User: The target is a Core-binding (CB) domain-containing protein from Gammaproteobacteria.

Target sequence: MKTRSPYLNYIADYMLTRQYSLRTINAYLGWIAKFIHFHNKRHPSSMGDAEVKAFLDHIVLKRNMSPRTQSAALNALAFYINILSKMSFL

Starting minibinder: MSLIERLMRRAKRMSKAEIYRLVDRNIATGSPEERREFEAYRRLLASARSGRLFYNTAVFALFLVRQRRKRQ

Co-folded model of the target and the binder:
Amino acid sequence: MKTRSPYLNYIADYMLTRQYSLRTINAYLGWIAKFIHFHNKRHPSSMGDAEVKAFLDHIVLKRNMSPRTQSAALNALAFYINILSKMSFL
Amino acid sequence: MSLIERLMRRAKRMSKAEIYRLVDRNIATGSPEERREFEAYRRLLASARSGRLFYNTAVFALFLVRQRRKRQ
């Protein structure tokens, strides 16, 4: 793990218990960090449809990213939003 | 339950054929900008290497349908 974020380290540990590979964990943490930084490091619990749409526009609608890169981002984001709904972040 | 969570559950109950029909309908009925958006998702669905990626992509296509409906 190459993160100083306790939040990202928690997600990494969650993924380890689900037996994700280290390669997948590193890739997903990279995209999750990009999502958070895209929104000026706002807490994920404060983000709604507009924030998701803005990041999707950045990832999917920019023509300078390959479909493979876009797919990796979509997988990471879908994973993140799914676990976010199962975690308490108050 | 968040909108994204509801769309995740909805996508899992849809067949791949149903998902393609929904996206294609939105391409056919959309403005030029909306067509571009849905065509981008159509390409990602067609290139999905796994069922997981296919359905994760479908979630965000459904989200786009929802956003379109909120505009009108």

Advisor: All structures and binding effects here are predictions from computer-modelled interfaces, not measurements.

User: The first round changes binder Met8 to Ser, in helix 1. What happens?

Advisor: Predicted binding is about the same, so the starting design remains the baseline. Met8 lies against target Ala78, Ile81 and Asn82, while Ser8 makes no lasting contact, suggesting that this packing is dispensable.

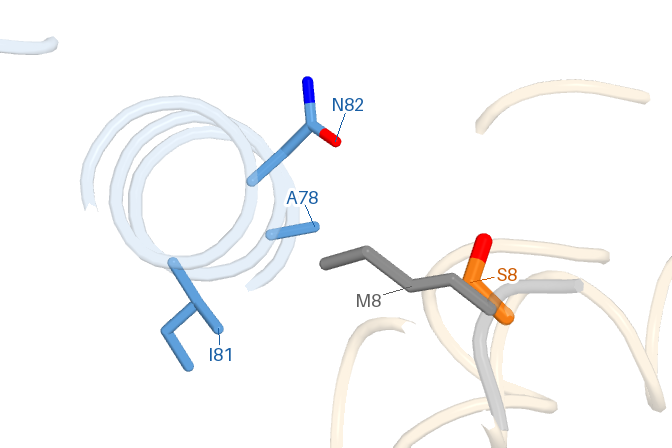
Met8 to Ser is shown near target Ala78, Ile81 and Asn82, with the old side chain gray, the new one orange and target residues blue. The close-ups each come from a single predicted structure, whose polar contacts are dashed; only those that persist from model to model count as bonds in the text.

User: What about Glu33 to Arg with Glu37 to Ile, in helix 3?

Advisor: The pair brings a predicted gain and becomes the baseline. Glu33 has no stable partner, whereas Arg33 forms a salt bridge with target Asp57. Glu37 pairs with target Lys53 but also sits near the negative Asp57. Ile37 gives up that bridge, removes the like charge and rests against target Asp57 and Leu61.

Elsewhere, binder Ala40 and Gln67 gain contacts, while Glu5 and Met8 lose some. Better charge matching around Asp57 plausibly helps, though neither change can take sole credit.

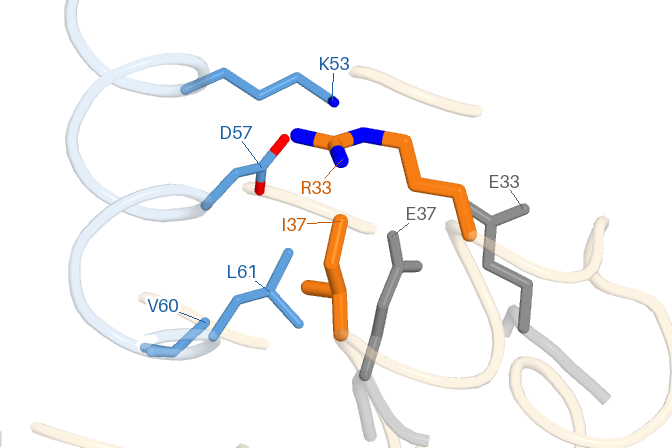
Glu33 to Arg and Glu37 to Ile appear with target Lys53, Asp57, Val60 and Leu61.

User: And Phe63 to Arg, in helix 4?

Advisor: The prediction hardly moves, and Phe63 stays. Its ring touches target Asp49, Val52 and Leu56. Arg63 keeps the first two and hydrogen bonds to the Asp49 backbone, perhaps an even trade of nonpolar packing for a polar bond.

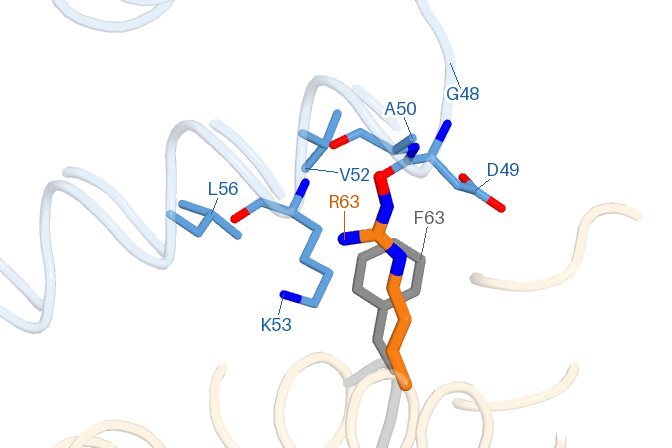
Phe63 to Arg is drawn beside target Asp49, Val52, Lys53 and Leu56.

User: How do Phe60 to Leu and Phe63 to Met fare in that helix?

Advisor: They cause a large predicted loss and are dropped. In the baseline, Phe60 nestles among target Leu56, Leu74, Leu77, Ala78 and Ile81. The variant cannot be placed reliably, so its contacts are unknown. Leucine may underfill that hydrophobic patch, but Met63 could also contribute.

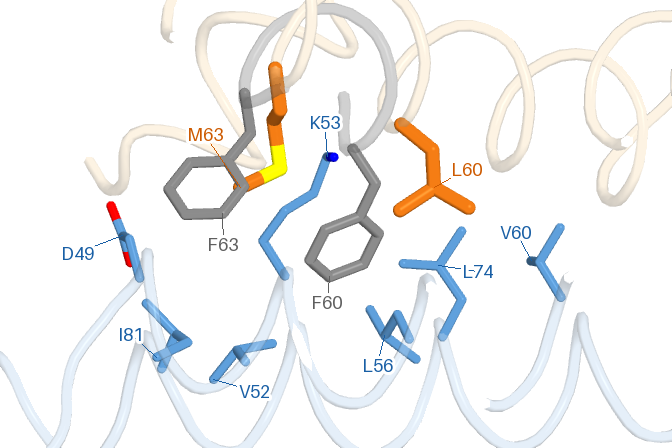
Phe60 to Leu and Phe63 to Met are shown with target Asp49, Val52, Leu56, Leu74 and Ile81.

User: What comes of Ser2 to Leu, in the opening loop, with Arg33 to Asn?

Advisor: A predicted loss, so the baseline holds. Ser2 hydrogen bonds to target Asn82, whereas Leu2 only grazes target Ile81. Asn33 loses the salt bridge to target Asp57, and binder Ile37 also loses touch with that residue. Forfeiting these polar links may be the cost, although binder Glu5 regains a hydrogen bond to target Ser85.

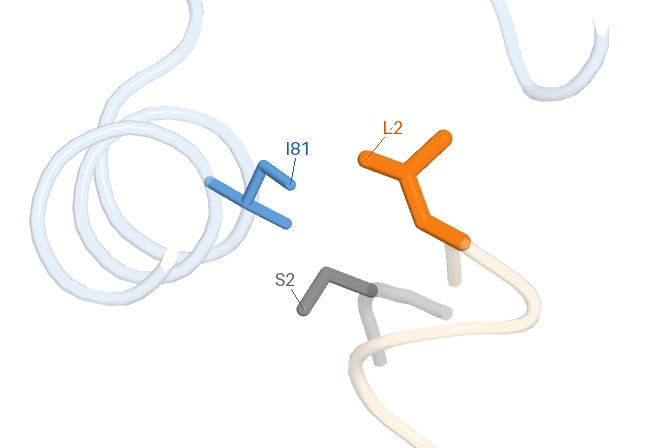
Ser2 to Leu appears near target Ile81, with the old binder laid onto the new pose.

User: And Ser2 to Gln with Phe63 to Tyr?

Advisor: Predicted binding stays level, and neither is kept. Tyr63 hydrogen bonds to the backbone of target Asp49 and touches target Lys53. Gln2 loses the bond to target Asn82, and binder Arg33 loses its salt bridge. The same two links vanish in the previous round, so either Tyr63 compensates or they do not fully explain that loss.

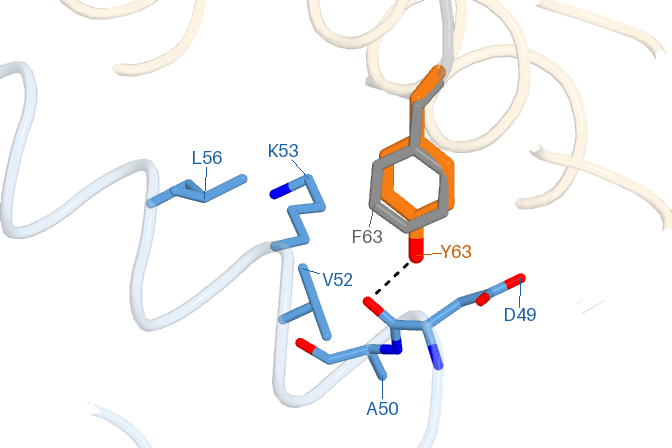
Phe63 to Tyr is pictured with target Asp49, Val52, Lys53 and Leu56.

User: What does Ala40 to Tyr do, in helix 3?

Advisor: This single change produces a large predicted loss, so Ala40 stays. Its methyl group sits against target Val60, and the tyrosine variant has no dependable bound model. The helix probably lies too close to the target here to admit a ring.

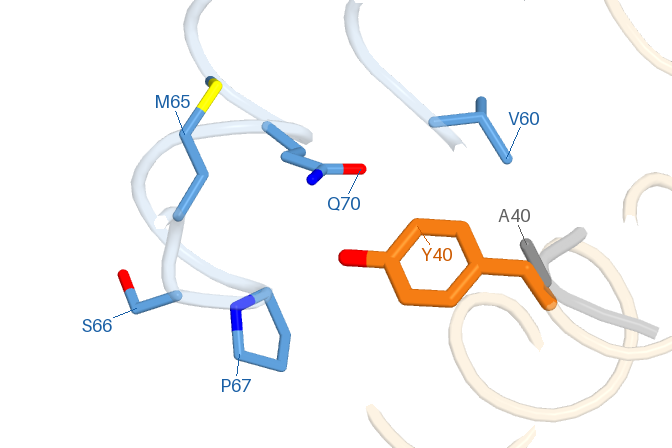
Ala40 to Tyr is shown among target Val60, Met65, Pro67 and Gln70.

User: How about Arg36 to Pro, in helix 3, with Phe63 to Ile?

Advisor: The predicted loss is large, and the baseline stands. Arg36 only brushes target Leu61, and the variant's binding position is uncertain. Proline may disrupt the helix, while branched isoleucine may fit poorly where Phe63 meets target Val52 and Leu56. These effects cannot be separated.

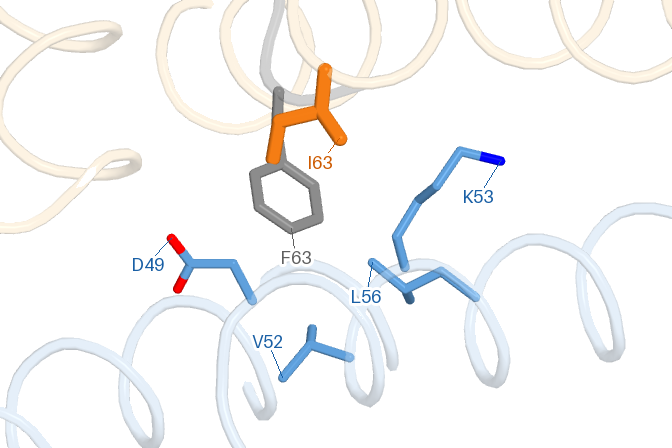
Phe63 to Ile appears beside target Asp49, Val52, Lys53 and Leu56.

User: What follows from Leu53 to Ala with Asn56 to Arg, in helix 4?

Advisor: There is no clear predicted gain or loss, so neither carries forward. Ala53 gives up the contact binder Leu53 makes with target Ser71. Arg56 hydrogen bonds to target Asn75, as Asn56 does, and also leans against it. The leucine's packing may matter little, or Arg56 may offset its removal.

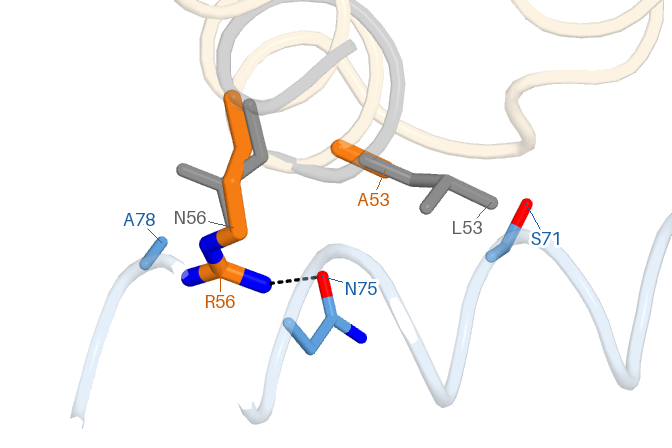
Leu53 to Ala and Asn56 to Arg are drawn with target Ser71, Asn75 and Ala78.

User: And Leu44 to Arg in helix 3, with Arg66 to Lys in helix 4?

Advisor: A large predicted loss rules the pair out. Leu44 rests on target Pro67 and Gln70, while Arg66 scarcely reaches target Asp49. No trustworthy complex emerges for the variant. Putting a charge in leucine's packed site seems the likelier cause, though this round does not isolate it.

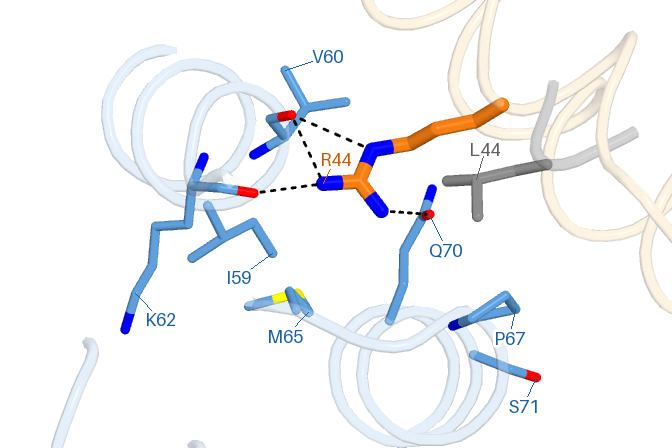
Leu44 to Arg is shown near target Val60, Pro67 and Gln70.

User: What happens with Ile4 to Arg, in helix 1, plus Ala40 to Leu?

Advisor: Predicted binding suffers a large loss, and both are discarded. Ile4 and Ala40 make nonpolar contacts with target Ile81 and Val60, respectively, and their replacements cannot be located with confidence. Crowding at position 40 would fit the tyrosine result, and a charge beside Ile81 may add to it.

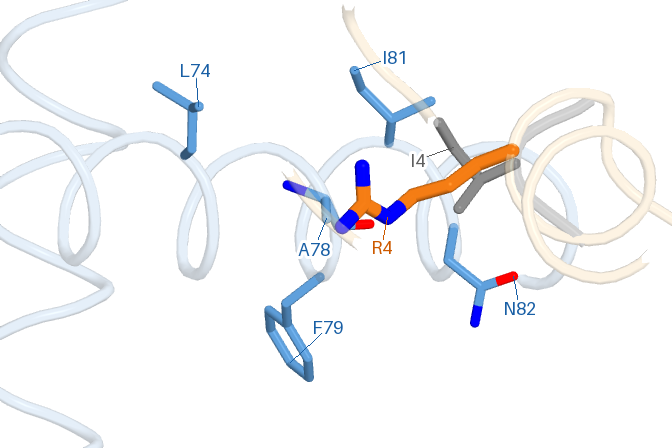
Ile4 to Arg appears with target Ala78, Ile81 and Asn82, with the variant laid onto the earlier design's pose.

User: And Arg33 to Met with Ala40 to Phe?

Advisor: This too gives a large predicted loss, leaving the baseline in place. There is no reliable arrangement to inspect, but methionine cannot form the salt bridge to target Asp57, and phenylalanine likely crowds target Val60. Tyr, Leu and Phe at binder position 40 all accompany large losses, which points to a size limit.

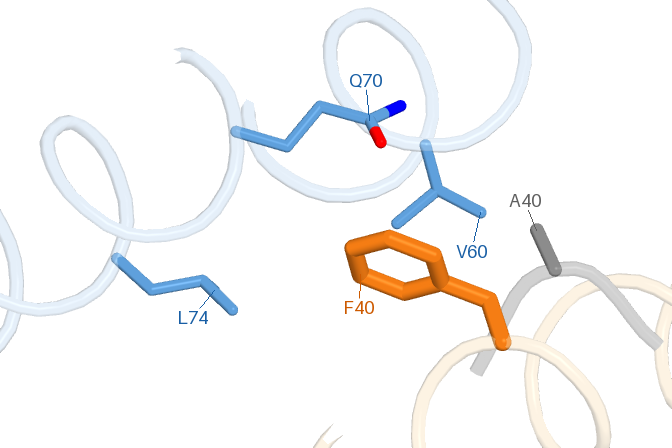
Ala40 to Phe is pictured beside target Val60, Gln70 and Leu74.

User: How does Leu3 to Phe, in helix 1, do with Phe60 to Asp?

Advisor: The result is a large predicted loss, so neither stays. Leu3 only skims target Asp49, whereas Phe60 fills the hydrophobic patch around target Leu74. The variant's placement is unresolved, but burying a short, charged aspartate there would probably be costly. An effect of Phe3 cannot be excluded.

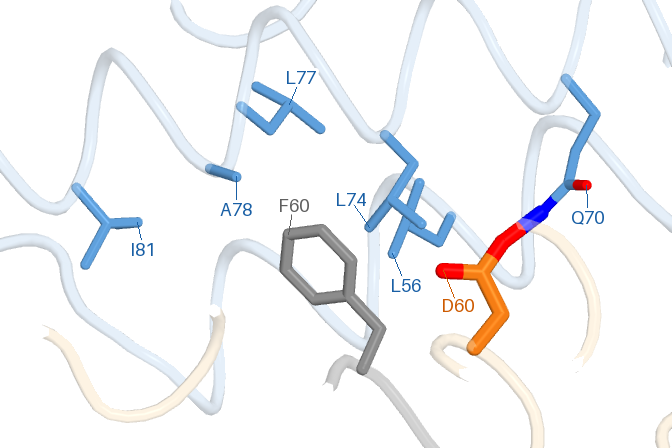
Phe60 to Asp is drawn among target Leu56, Leu74, Leu77, Ala78 and Ile81.

User: What about Leu44 to Phe alone?

Advisor: It gives a predicted loss, and Leu44 is retained. Leucine touches target Pro67 and Gln70, while the ring keeps Gln70, leaves Pro67 and reaches target Val60 and Leu74. The contacts alone do not explain the loss; leucine's shape may simply fit better.

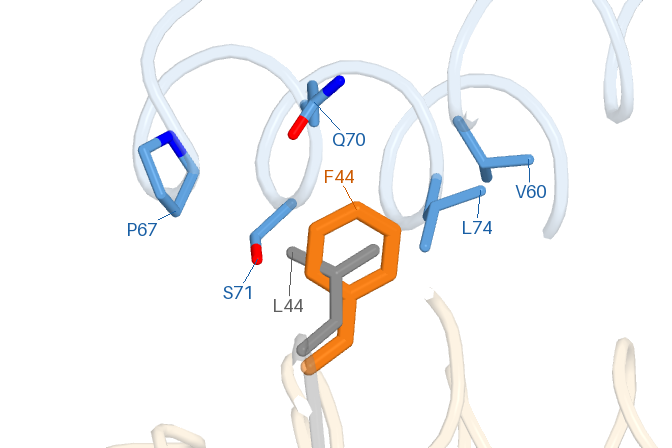
Leu44 to Phe appears with target Val60, Pro67, Gln70 and Leu74.

User: And Leu53 to Ser alone?

Advisor: A large predicted gain makes this the new baseline. Binder Leu53 lies against target Ser71, whereas Ser53 hydrogen bonds to target Asn75. Binder Asn56 also picks up contact with target Ala78. A small hydroxyl group seems to suit this polar spot. Alanine, which lacks it, brings no gain, though that comparison also includes Arg56.

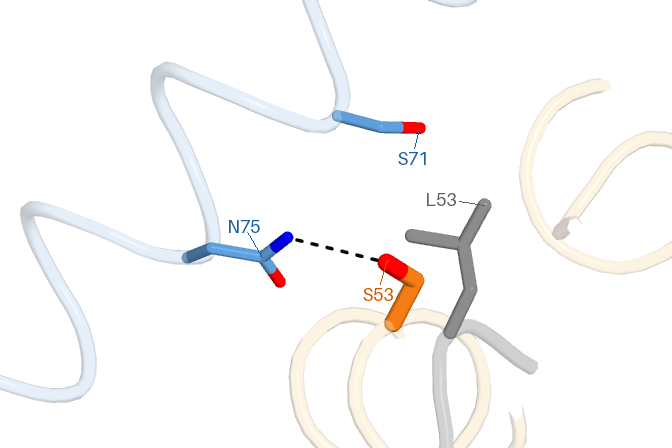
Leu53 to Ser is shown beside target Ser71 and Asn75.

User: What do Phe60 to Trp and Phe63 to Lys do together?

Advisor: They yield a predicted gain, and both join the baseline. Trp60 keeps phenylalanine's hydrophobic partners, adds target Val52 and hydrogen bonds to the backbone of target Leu74. Lys63 trades the old ring's packing for a salt bridge with target Asp49, while binder Gln67 and Lys70 lose their bonds to that residue.

Binder Ser2 and Arg52 gain hydrogen bonds to target Asn82 and Tyr28, respectively, and binder Tyr41 meets target Leu74. Fuller coverage of the patch and a matched charge may both help, but their shares are unknown.

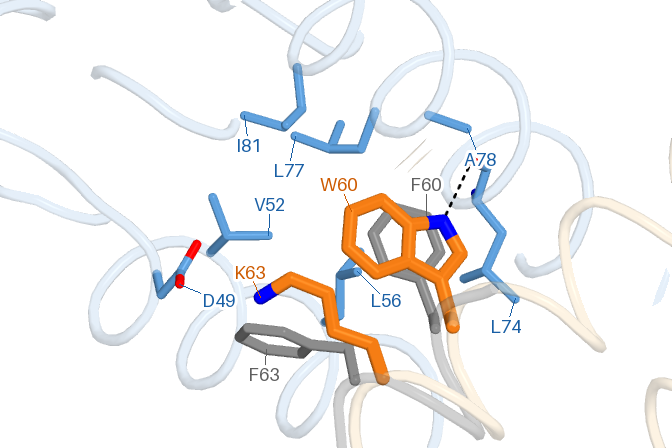
Phe60 to Trp and Phe63 to Lys appear with target Asp49, Val52, Leu56, Leu74 and Ile81.

User: Which design ranks best overall?

Advisor: The one combining Glu33 to Arg, Glu37 to Ile, Leu53 to Ser, Phe60 to Trp and Phe63 to Lys. It shows a large predicted gain over the start, with a confidently modelled interface.

Its sequence: MSLIERLMRRAKRMSKAEIYRLVDRNIATGSPRERRIFEAYRRLLASARSGRSFYNTAVWALKLVRQRRKRQ

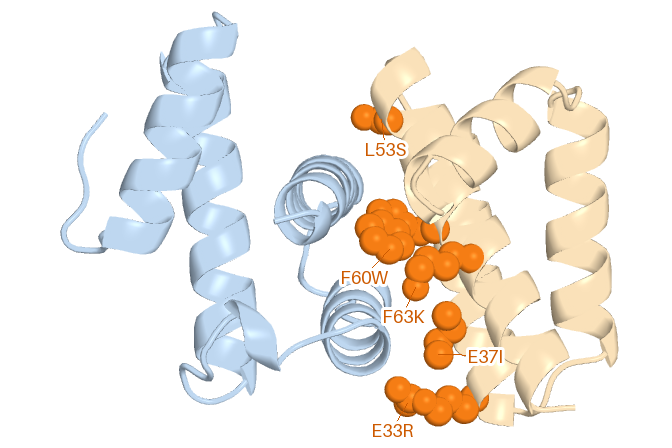
The whole complex is shown with the target pale blue, the binder pale orange and side chains that differ from the start as orange spheres.

User: What does this target want from a binder?

Advisor: The predictions favor an interface carried by binder helices 3 and 4. A large aromatic at position 60 covers the hydrophobic patch around target Leu74, supported by a small alanine at 40 against target Val60 and leucine at 44 against target Pro67 and Gln70. Serine at 53, the clearest single improvement, joins binder Asn56 in hydrogen bonding to target Asn75.

Paired changes favor arginine at 33 with nonpolar isoleucine at 37 near target Asp57, and tryptophan at 60 with lysine at 63, the lysine facing target Asp49. The predictions argue against bulk at 40 and phenylalanine at 44. With less certainty, since other changes accompany them, they also discourage a smaller or acidic residue at 60, a charge at 44 and proline within helix 3.